The target, a fructosamine kinase: MDTFVKNTTGRAADWEAAGLDWLARAEPDGGVRICRVLGRPDGGLELERIREAAPSKSAAGAFGQALAVTHDAGAPAFGAGPDGWEGDGYQGPAGQQLDLRLGSWGSWGEFCAAARVAPLVRAGRFGADERALFGKLCDRLRAGDFDDDDAPARCHGDLWSGNVLWTEDEVVLIDPTAFGGHRESDLAALSLFGAPHLREIIAGYQQVHPLQEGWEDRVALHQIHLMLLHAVLFGGGYVTRALEIARRYA

The starting binder, a 121-residue nanobody: QVQLVETGGGSVQAGDSLTLSCAASERTDNLLYMGWYRQVPGKEREPVAALDLMLGEINYADSVEGRFTISRDNAKNTMYLRMSSLKPEDTAVYYCAALIFDRYLGFTLYWGQGTQVTVSS

Here is the predicted structure of the unmutated complex.
Amino acid sequence: MDTFVKNTTGRAADWEAAGLDWLARAEPDGGVRICRVLGRPDGGLELERIREAAPSKSAAGAFGQALAVTHDAGAPAFGAGPDGWEGDGYQGPAGQQLDLRLGSWGSWGEFCAAARVAPLVRAGRFGADERALFGKLCDRLRAGDFDDDDAPARCHGDLWSGNVLWTEDEVVLIDPTAFGGHRESDLAALSLFGAPHLREIIAGYQQVHPLQEGWEDRVALHQIHLMLLHAVLFGGGYVTRALEIARRYA
Amino acid sequence: QVQLVETGGGSVQAGDSLTLSCAASERTDNLLYMGWYRQVPGKEREPVAALDLMLGEINYADSVEGRFTISRDNAKNTMYLRMSSLKPEDTAVYYCAALIFDRYLGFTLYWGQGTQVTVSS
């Protein structure tokens, strides 16, 4: 396989490598294939280059099954970083990365409120009424209104369709912001900009780990993080979309 | 790899018009967003106007809506910000930005070096 070298260096490169390595530990158990870190030239990243092929239904079904296995490999808590990682991670595009809050929460709702919603609302340009609306959403999250029995999953953290590389036989994942999270959040990210064969991915996933009742109604809730991140970075329609989500679930 | 070069900044009087240009060094097939930001010393950089290709929208900050117009010339790989009815409050360094997706590098937000716009009373 060919390789390529990213210009990313320092702690940001360490962060990406830690996420890739942590996700890849599920591969021997049937987890999804992860782009390999082949080296650290000058503190950067030398990565496996993937020979792409057209998406197929059979690869999509296999991906769904493998993703459930990767998620089931788990994390010690909601909000936990890759094993051995200290401090916060990074999110957002190269050229304007933001801190990604990590930590240890026993409940998804408490984690989501404290580490995903509240920090981005504080960073964003919201008026008093809008901040109050996000406050109501955070109150419901902290109260456990959206919690379930699923243990913290080993999430990719940025699982939109562009980070899914299709090969002849399988999917390979790239560019994670990996942390202990809710499995529905990764699946919601796949639907945000469309993914090939999403129905087959979900069907394969549910053969290994059936999703909790009502998951389809929660897809938009699990997109709140990405909408708030984009609202902070770009403003515009992302502000509107984040508010629509808050109104729906607050 | 992509470089953005702003031109068109300068000093003008209140009520004047000015057009900024942002030329990209190469054609960008996976362009997802192009926008203008501005920064006043001691404050954070803020969005001004954007072509959001992910949502299919054109967005303006409330403070400039109706006065500024963003446009793009795809053949020249260039974005423009036409600023009319300029006010002293529009004085800032203006930056263009482009969000480009690369399957291996991910999202990268490229920034220009900035161009000063100064509006006198």

The site had three main parts. On a helical patch, target Phe234 met binder Tyr33, target Tyr238 met Asp52, Met54 and Leu55 of the binder's CDR2 loop, and target Arg241 formed a salt bridge with binder Glu57. Target loops carrying Pro93, Ala94 and Trp160 held much of the binder's CDR3. Target Phe4, Lys6, Arg49, Glu52 and Leu165 received CDR3 residues 103 to 105. Numbering is sequential along each chain and follows no antibody scheme. All structures and binding effects described here were computed, not measured.

The binder mutant Tyr33Gln/Leu105Phe made the modelled interaction much weaker than that of the starting design. Tyr33 had rested against target Phe234, and Leu105 against target Lys6. The mutant could not be placed reliably, so its contacts were unknown. Losing an aromatic contact at 33 or adding bulk at 105 could have been responsible.

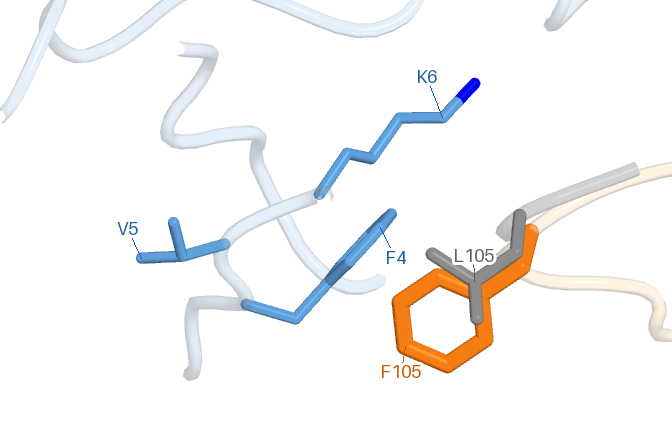
Leu105Phe beside target Phe4, Val5 and Lys6, with the old side chain in gray, the new one in orange and target residues in blue. Dashes in these pictures mark polar contacts in a single prediction; the discussion ignores those that don't recur across predictions.

With Leu55Asn/Leu109Asn, the modelled interaction weakened sharply, and no dependable pose emerged. Leu55 had covered target Gly237, Tyr238 and Arg241, while Leu109 had touched target Pro93, Gln96 and Phe234 and shared a backbone hydrogen bond with Ala94. Polar asparagine probably suited at least one of these largely nonpolar contacts poorly.

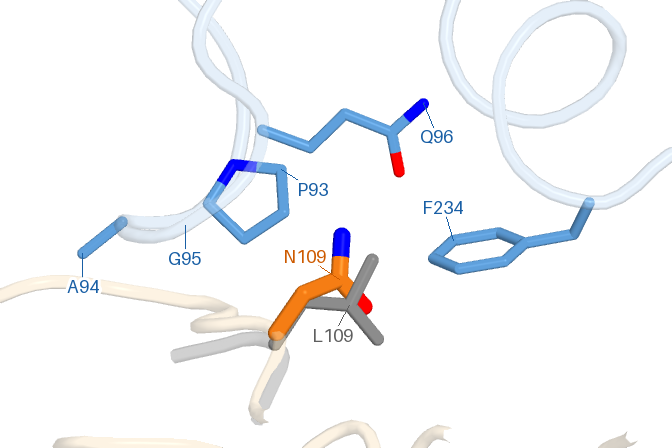
Leu109Asn, laid onto the earlier design's pose, with target Pro93, Ala94, Gln96 and Phe234.

Tyr33Pro/Gly106Asp gave a far weaker modelled interaction and an uncertain binding position. It removed the ring that had met target Phe234 and put an acid where Gly106 had grazed target Asp175. Lost packing, proline's backbone restriction and charge repulsion were all plausible causes.

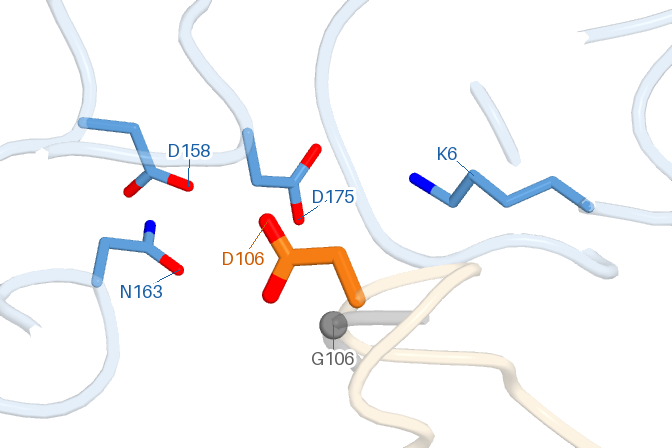
Gly106Asp, superimposed on the earlier design's pose, with target Lys6, Asp158, Asn163 and Asp175.

Leu55Gly/Phe107Arg left the modelled interaction about the same, so the starting design stayed. Gly55 hardly reached target Tyr238 and Arg241. Arg107 gave up phenylalanine's contact with target Pro93, kept the Trp160 contact and the backbone hydrogen bond to Ala94, and added a salt bridge to Asp158. That gain may have offset the lost packing, or neither mattered much.

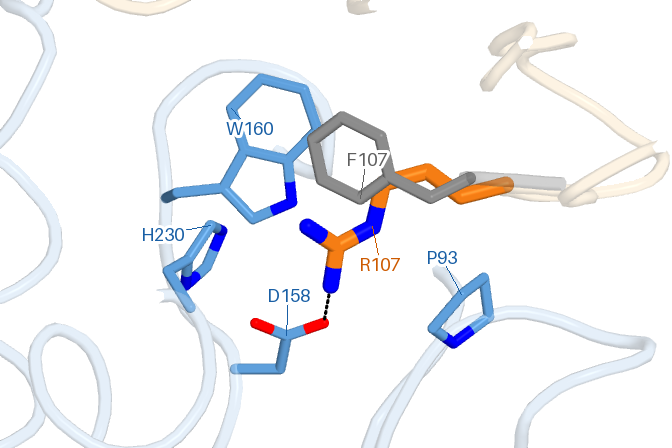
Phe107Arg with target Pro93, Asp158, Trp160 and His230.

For Tyr33Val/Arg103His, the modelled interaction was much weaker, with no trustworthy pose. Arg103 had lain against target Leu165 and formed a salt bridge with Glu52, which a mostly neutral histidine would struggle to keep. Tyr33 had now been replaced in three poor mutants, suggesting that its contact with target Phe234 mattered, although it was never swapped alone.

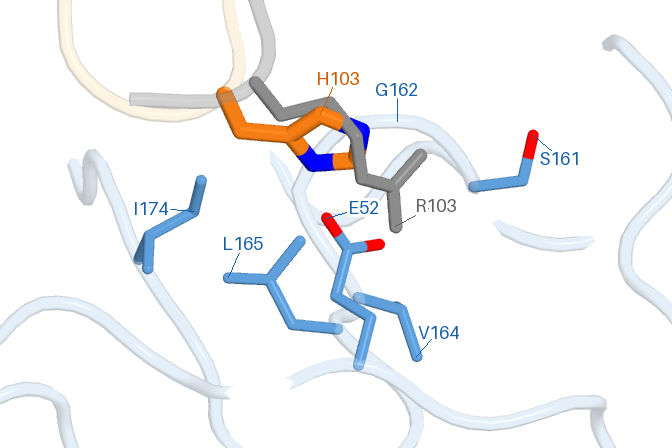
Arg103His with target Glu52, Gly162, Leu165 and Ile174.

Asn59Leu/Arg103Lys weakened the modelled interaction greatly. Asn59 had touched target Gly236, and Arg103 had paired with target Glu52. Lysine preserved the positive charge, while leucine removed a polar group. With no reliable structure for the mutant, the contacts could not explain the loss.

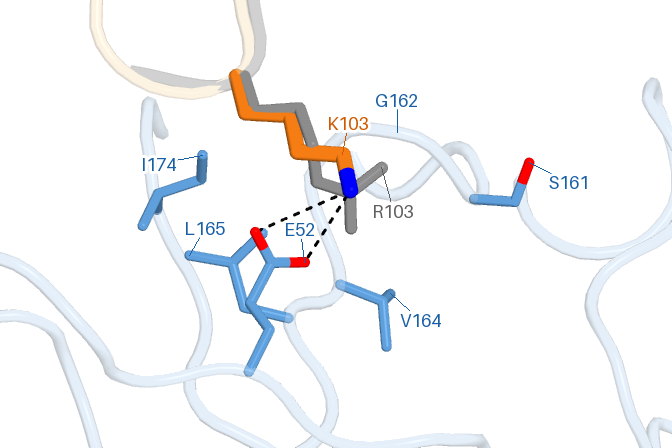
Arg103Lys near target Glu52, Leu165 and Ile174.

Gly56Asp/Leu105Gln made the modelled interaction stronger and became the best design so far. Leu105 had only leaned on target Lys6. Glutamine kept that contact and added hydrogen bonds to the backbone of target Val5 and Asn7 and to the Asn7 side chain. Binder Pro47 also met target Phe234. Position 56 had no consistent contact before or after, so the new hydrogen bonds were the likelier explanation, though the swaps were not separated.

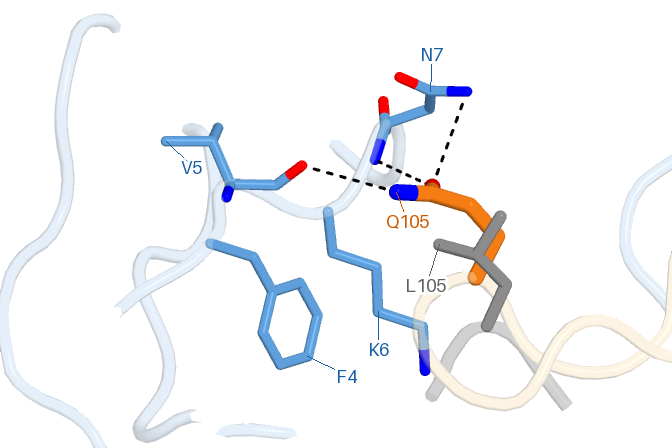
Leu105Gln alongside target Phe4, Val5, Lys6 and Asn7.

On that background, Tyr104Trp/Gln105Trp produced a much weaker modelled interaction. Trp104 retained tyrosine's contacts with target Phe4 and Arg49 and added Ile50 and Leu165. Trp105 lay along target Val5 to Asn7 without glutamine's hydrogen bonds. Binder Pro47 also left target Phe234, and binder Asn59 lost a hydrogen bond to target Gly237. Extra aromatic surface apparently could not repay these losses.

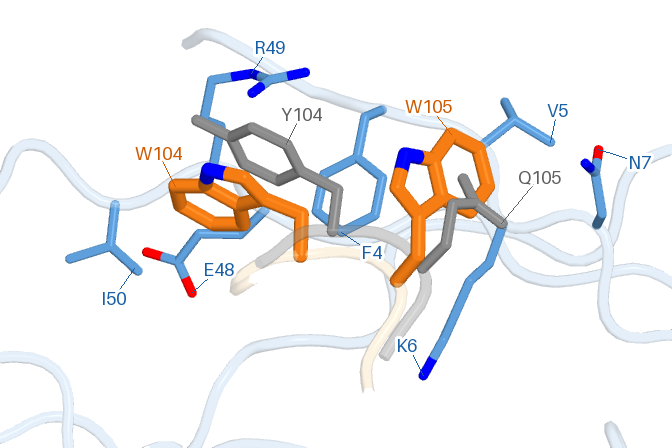
Tyr104Trp/Gln105Trp with target Phe4 to Asn7, Arg49 and Ile50.

The mutant Arg103Ser/Phe107Tyr barely changed the modelled interaction and was not kept. Ser103 lost the salt bridge to target Glu52, while Tyr107 reproduced phenylalanine's contacts. Elsewhere, binder Met54 gained target Phe193 and His230, while binder Glu46 and Pro47 lost target Arg125 and Phe234, respectively. The Glu52 bridge seemed dispensable in this combination.

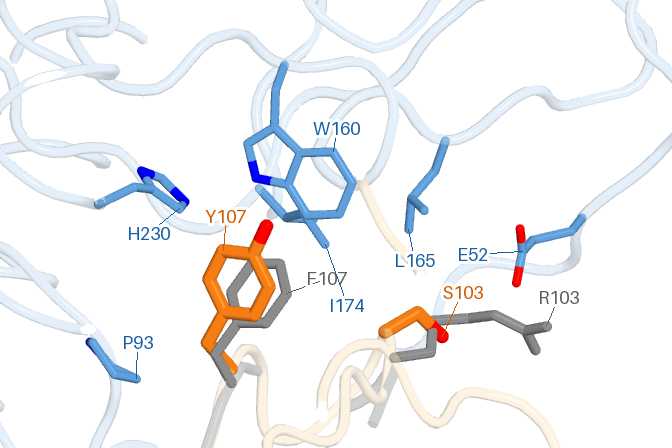
Arg103Ser/Phe107Tyr with target Glu52, Pro93, Trp160 and Leu165.

With Tyr104Asp/Phe107Asp, the modelled interaction grew stronger, and both swaps were carried forward. Asp104 still touched target Phe4 and turned simple packing against Arg49 into a salt bridge. Asp107 lost target Trp160 but kept Pro93 and the backbone bond to Ala94. The charge pairing plausibly outweighed the lost packing, which included that of binder Glu46 and Pro47.

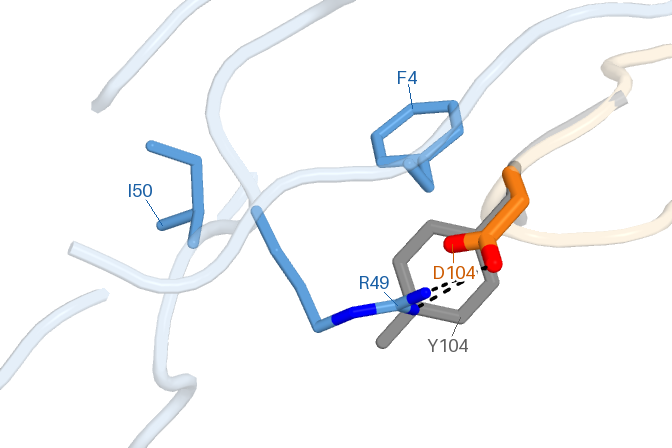
Tyr104Asp beside target Phe4, Arg49 and Ile50.

Leu55Phe/Gly106Ser left the modelled interaction far weaker than in the best design so far. Phe55 kept target Tyr238 and Arg241, lost Gly237 and reached Phe193 and Met227. Ser106 hydrogen-bonded to target Lys6, which glycine had only brushed. These added contacts did not explain the result; the larger ring or the loss of glycine's flexibility may have strained a loop.

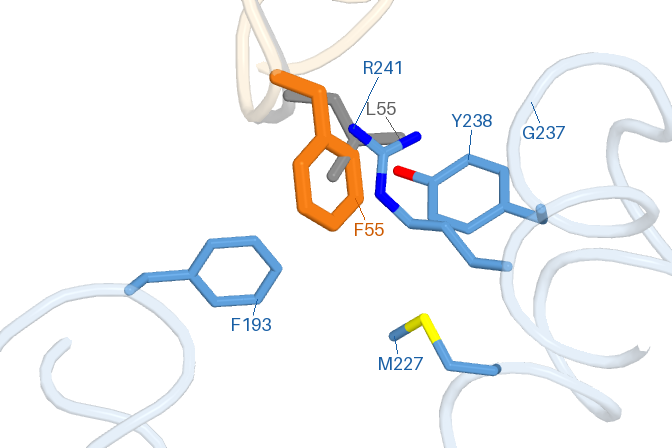
Leu55Phe among target Phe193, Met227, Gly237, Tyr238 and Arg241.

After Asp52Asn/Asp107Glu, the modelled interaction was essentially unchanged, and neither swap was retained. Asn52 preserved the hydrogen bond to target Tyr238, suggesting that this contact needed no charge. The longer Glu107 reached target Trp160 while holding Pro93 and Ala94. Other contacts were traded, with binder Leu32 gaining target Trp160 and binder Leu55 losing target Gly237.

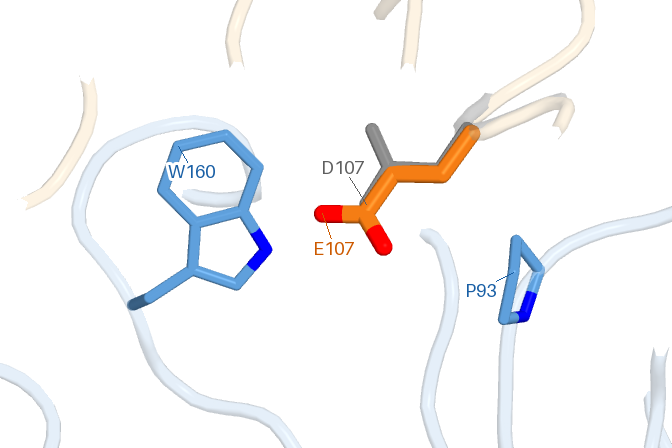
Asp107Glu with target Pro93 and Trp160.

Gln105Tyr/Thr108Trp weakened the modelled interaction severely. Tyr105 touched target Asn7 but made none of glutamine's hydrogen bonds to Val5 and Asn7. Trp108, for all its size, met only target Ala94, as threonine had. Every mutant with an aromatic residue at 105 had fared badly, pointing to that swap without clearing its partner.

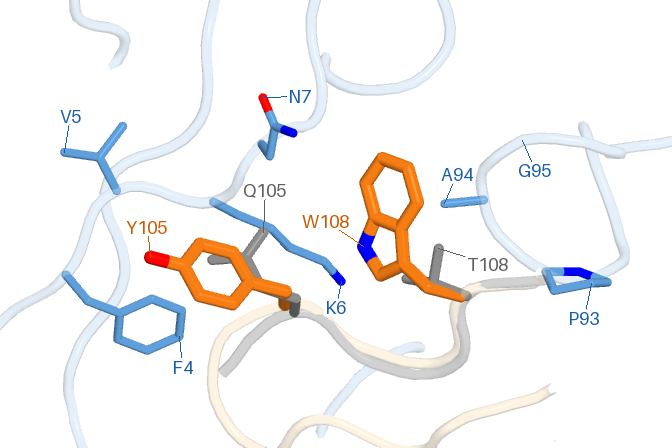
Gln105Tyr/Thr108Trp with target Phe4 to Asn7 and Pro93 to Gly95.

Leu53Lys/Asp107Ser strengthened the modelled interaction and became the best design so far. Neither residue at 53 made a lasting target contact. Ser107 gave up target Pro93 and kept just the backbone bond to Ala94. Binder Leu32 gained target Trp160, binder Asn59 lost target Gly236, and binder Tyr37 moved its hydrogen bond from the backbone of target Leu233 to that of Phe234. The contacts offered no clear cause, though removing an acid near target Asp158 may have helped.

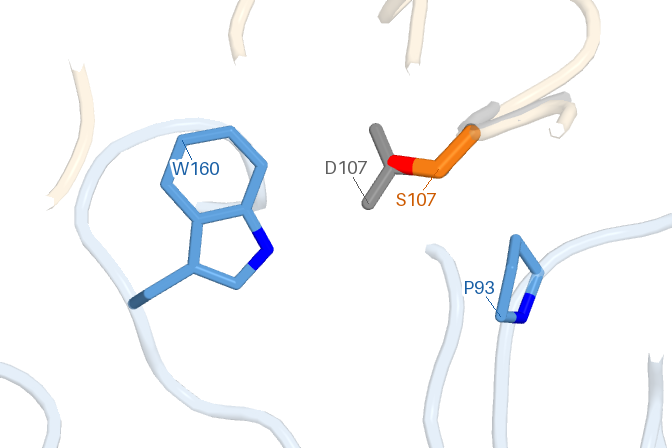
Asp107Ser with target Pro93 and Trp160.

With Asp52Thr/Thr108Glu, the modelled interaction held about level, and the mutant was set aside. Thr52 stayed against target Tyr238 without aspartate's hydrogen bond, and Glu108 kept threonine's contact with target Ala94. Binder Trp111 lost a hydrogen bond to target Gln96. Gains elsewhere, including binder Tyr33 against target Tyr238 and binder Lys53 against target Phe193, may have compensated.

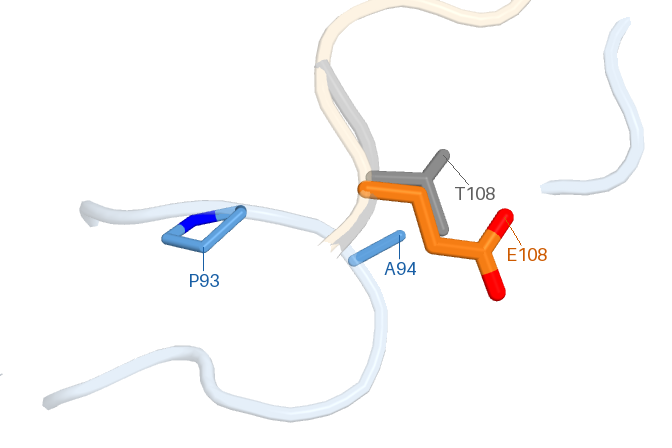
Thr108Glu beside target Pro93 and Ala94.

Asn59His/Arg103Thr made no appreciable difference to the modelled interaction and was not adopted. His59 settled against target Gly237, which asparagine had scarcely reached. Thr103 kept target Leu165 but lost arginine's salt bridge to Glu52 and its hydrogen bond to the Gly162 backbone. As with serine, a small polar residue appeared tolerable here.

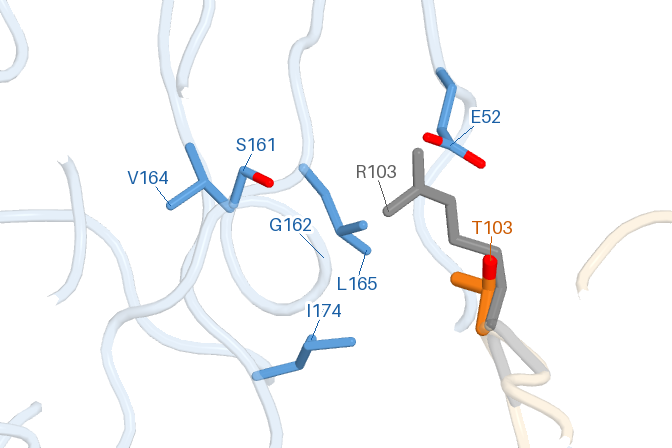
Arg103Thr with target Glu52, Gly162, Leu165 and Ile174.

Gly106His/Thr108Ile made the modelled interaction weaker. Where glycine had made only glancing contact, His106 hydrogen-bonded to target Lys6 and Asp175 and touched Ile174. Ile108 lost most of threonine's contact with target Ala94. New bonds at 106 had again brought no net benefit, consistent with a loop that preferred glycine, although the swap at 108 could have contributed.

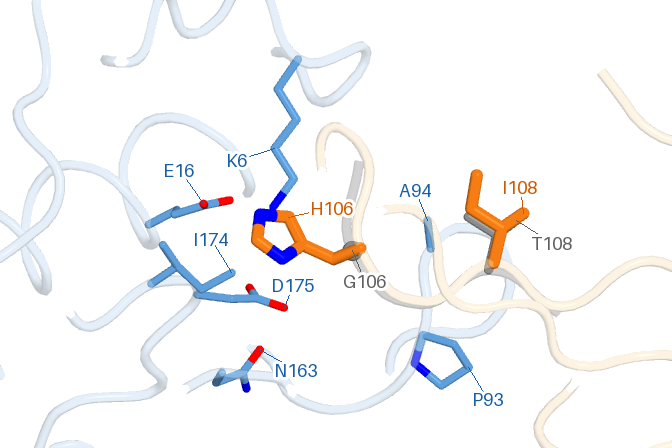
Gly106His/Thr108Ile with target Lys6, Ala94, Ile174 and Asp175.

The best design overall carried Leu53Lys/Gly56Asp/Tyr104Asp/Leu105Gln/Phe107Ser. Its modelled interaction was much stronger than the starting design's, and its interface was predicted with confidence.

Its sequence was: QVQLVETGGGSVQAGDSLTLSCAASERTDNLLYMGWYRQVPGKEREPVAALDKMLDEINYADSVEGRFTISRDNAKNTMYLRMSSLKPEDTAVYYCAALIFDRDQGSTLYWGQGTQVTVSS

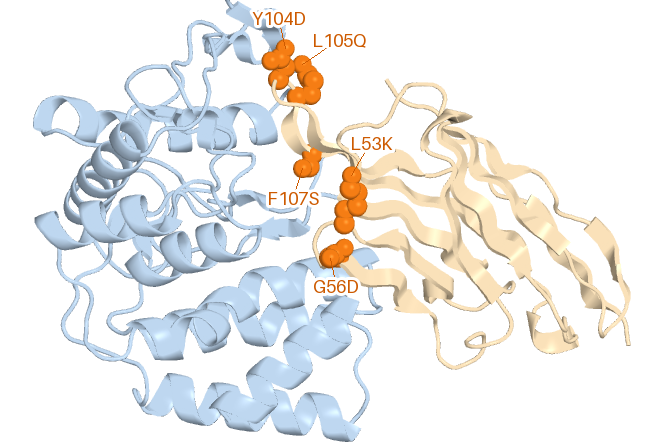
The whole final complex, with the target in pale blue, the binder in pale orange and side chains that differ from the start as orange spheres.

Because all swaps came in pairs, the preferences at single positions remained inferences. The predictions favored polar partners for the target's N-terminal stretch and its neighbors: glutamine at binder 105 to hydrogen-bond with target Val5 and Asn7, and aspartate at 104 to pair with target Arg49. They also favored keeping an aromatic Tyr33 against target Phe234 and a hydrophobic Leu109 against target Pro93 and Phe234. Binder Leu32, Met54, Leu99 and Phe101 supplied further nonpolar contact, and binder Glu44 and Glu57 paired with target Arg125 and Arg241, but none of these was varied.

At binder 107, the backbone bond to target Ala94 survived every swap, and a small serine sufficed. Binder 52 tolerated asparagine or threonine, and 103 tolerated serine or threonine, while Lys53 and Asp56 had no evident contact role. The predictions disfavored mutants that replaced Tyr33, Gly106 or Leu109, put an aromatic ring at 105, or carried asparagine or phenylalanine at 55. Overall, they favored matched hydrogen bonds and charges around preserved hydrophobic contacts over larger side chains that simply touched more of the target.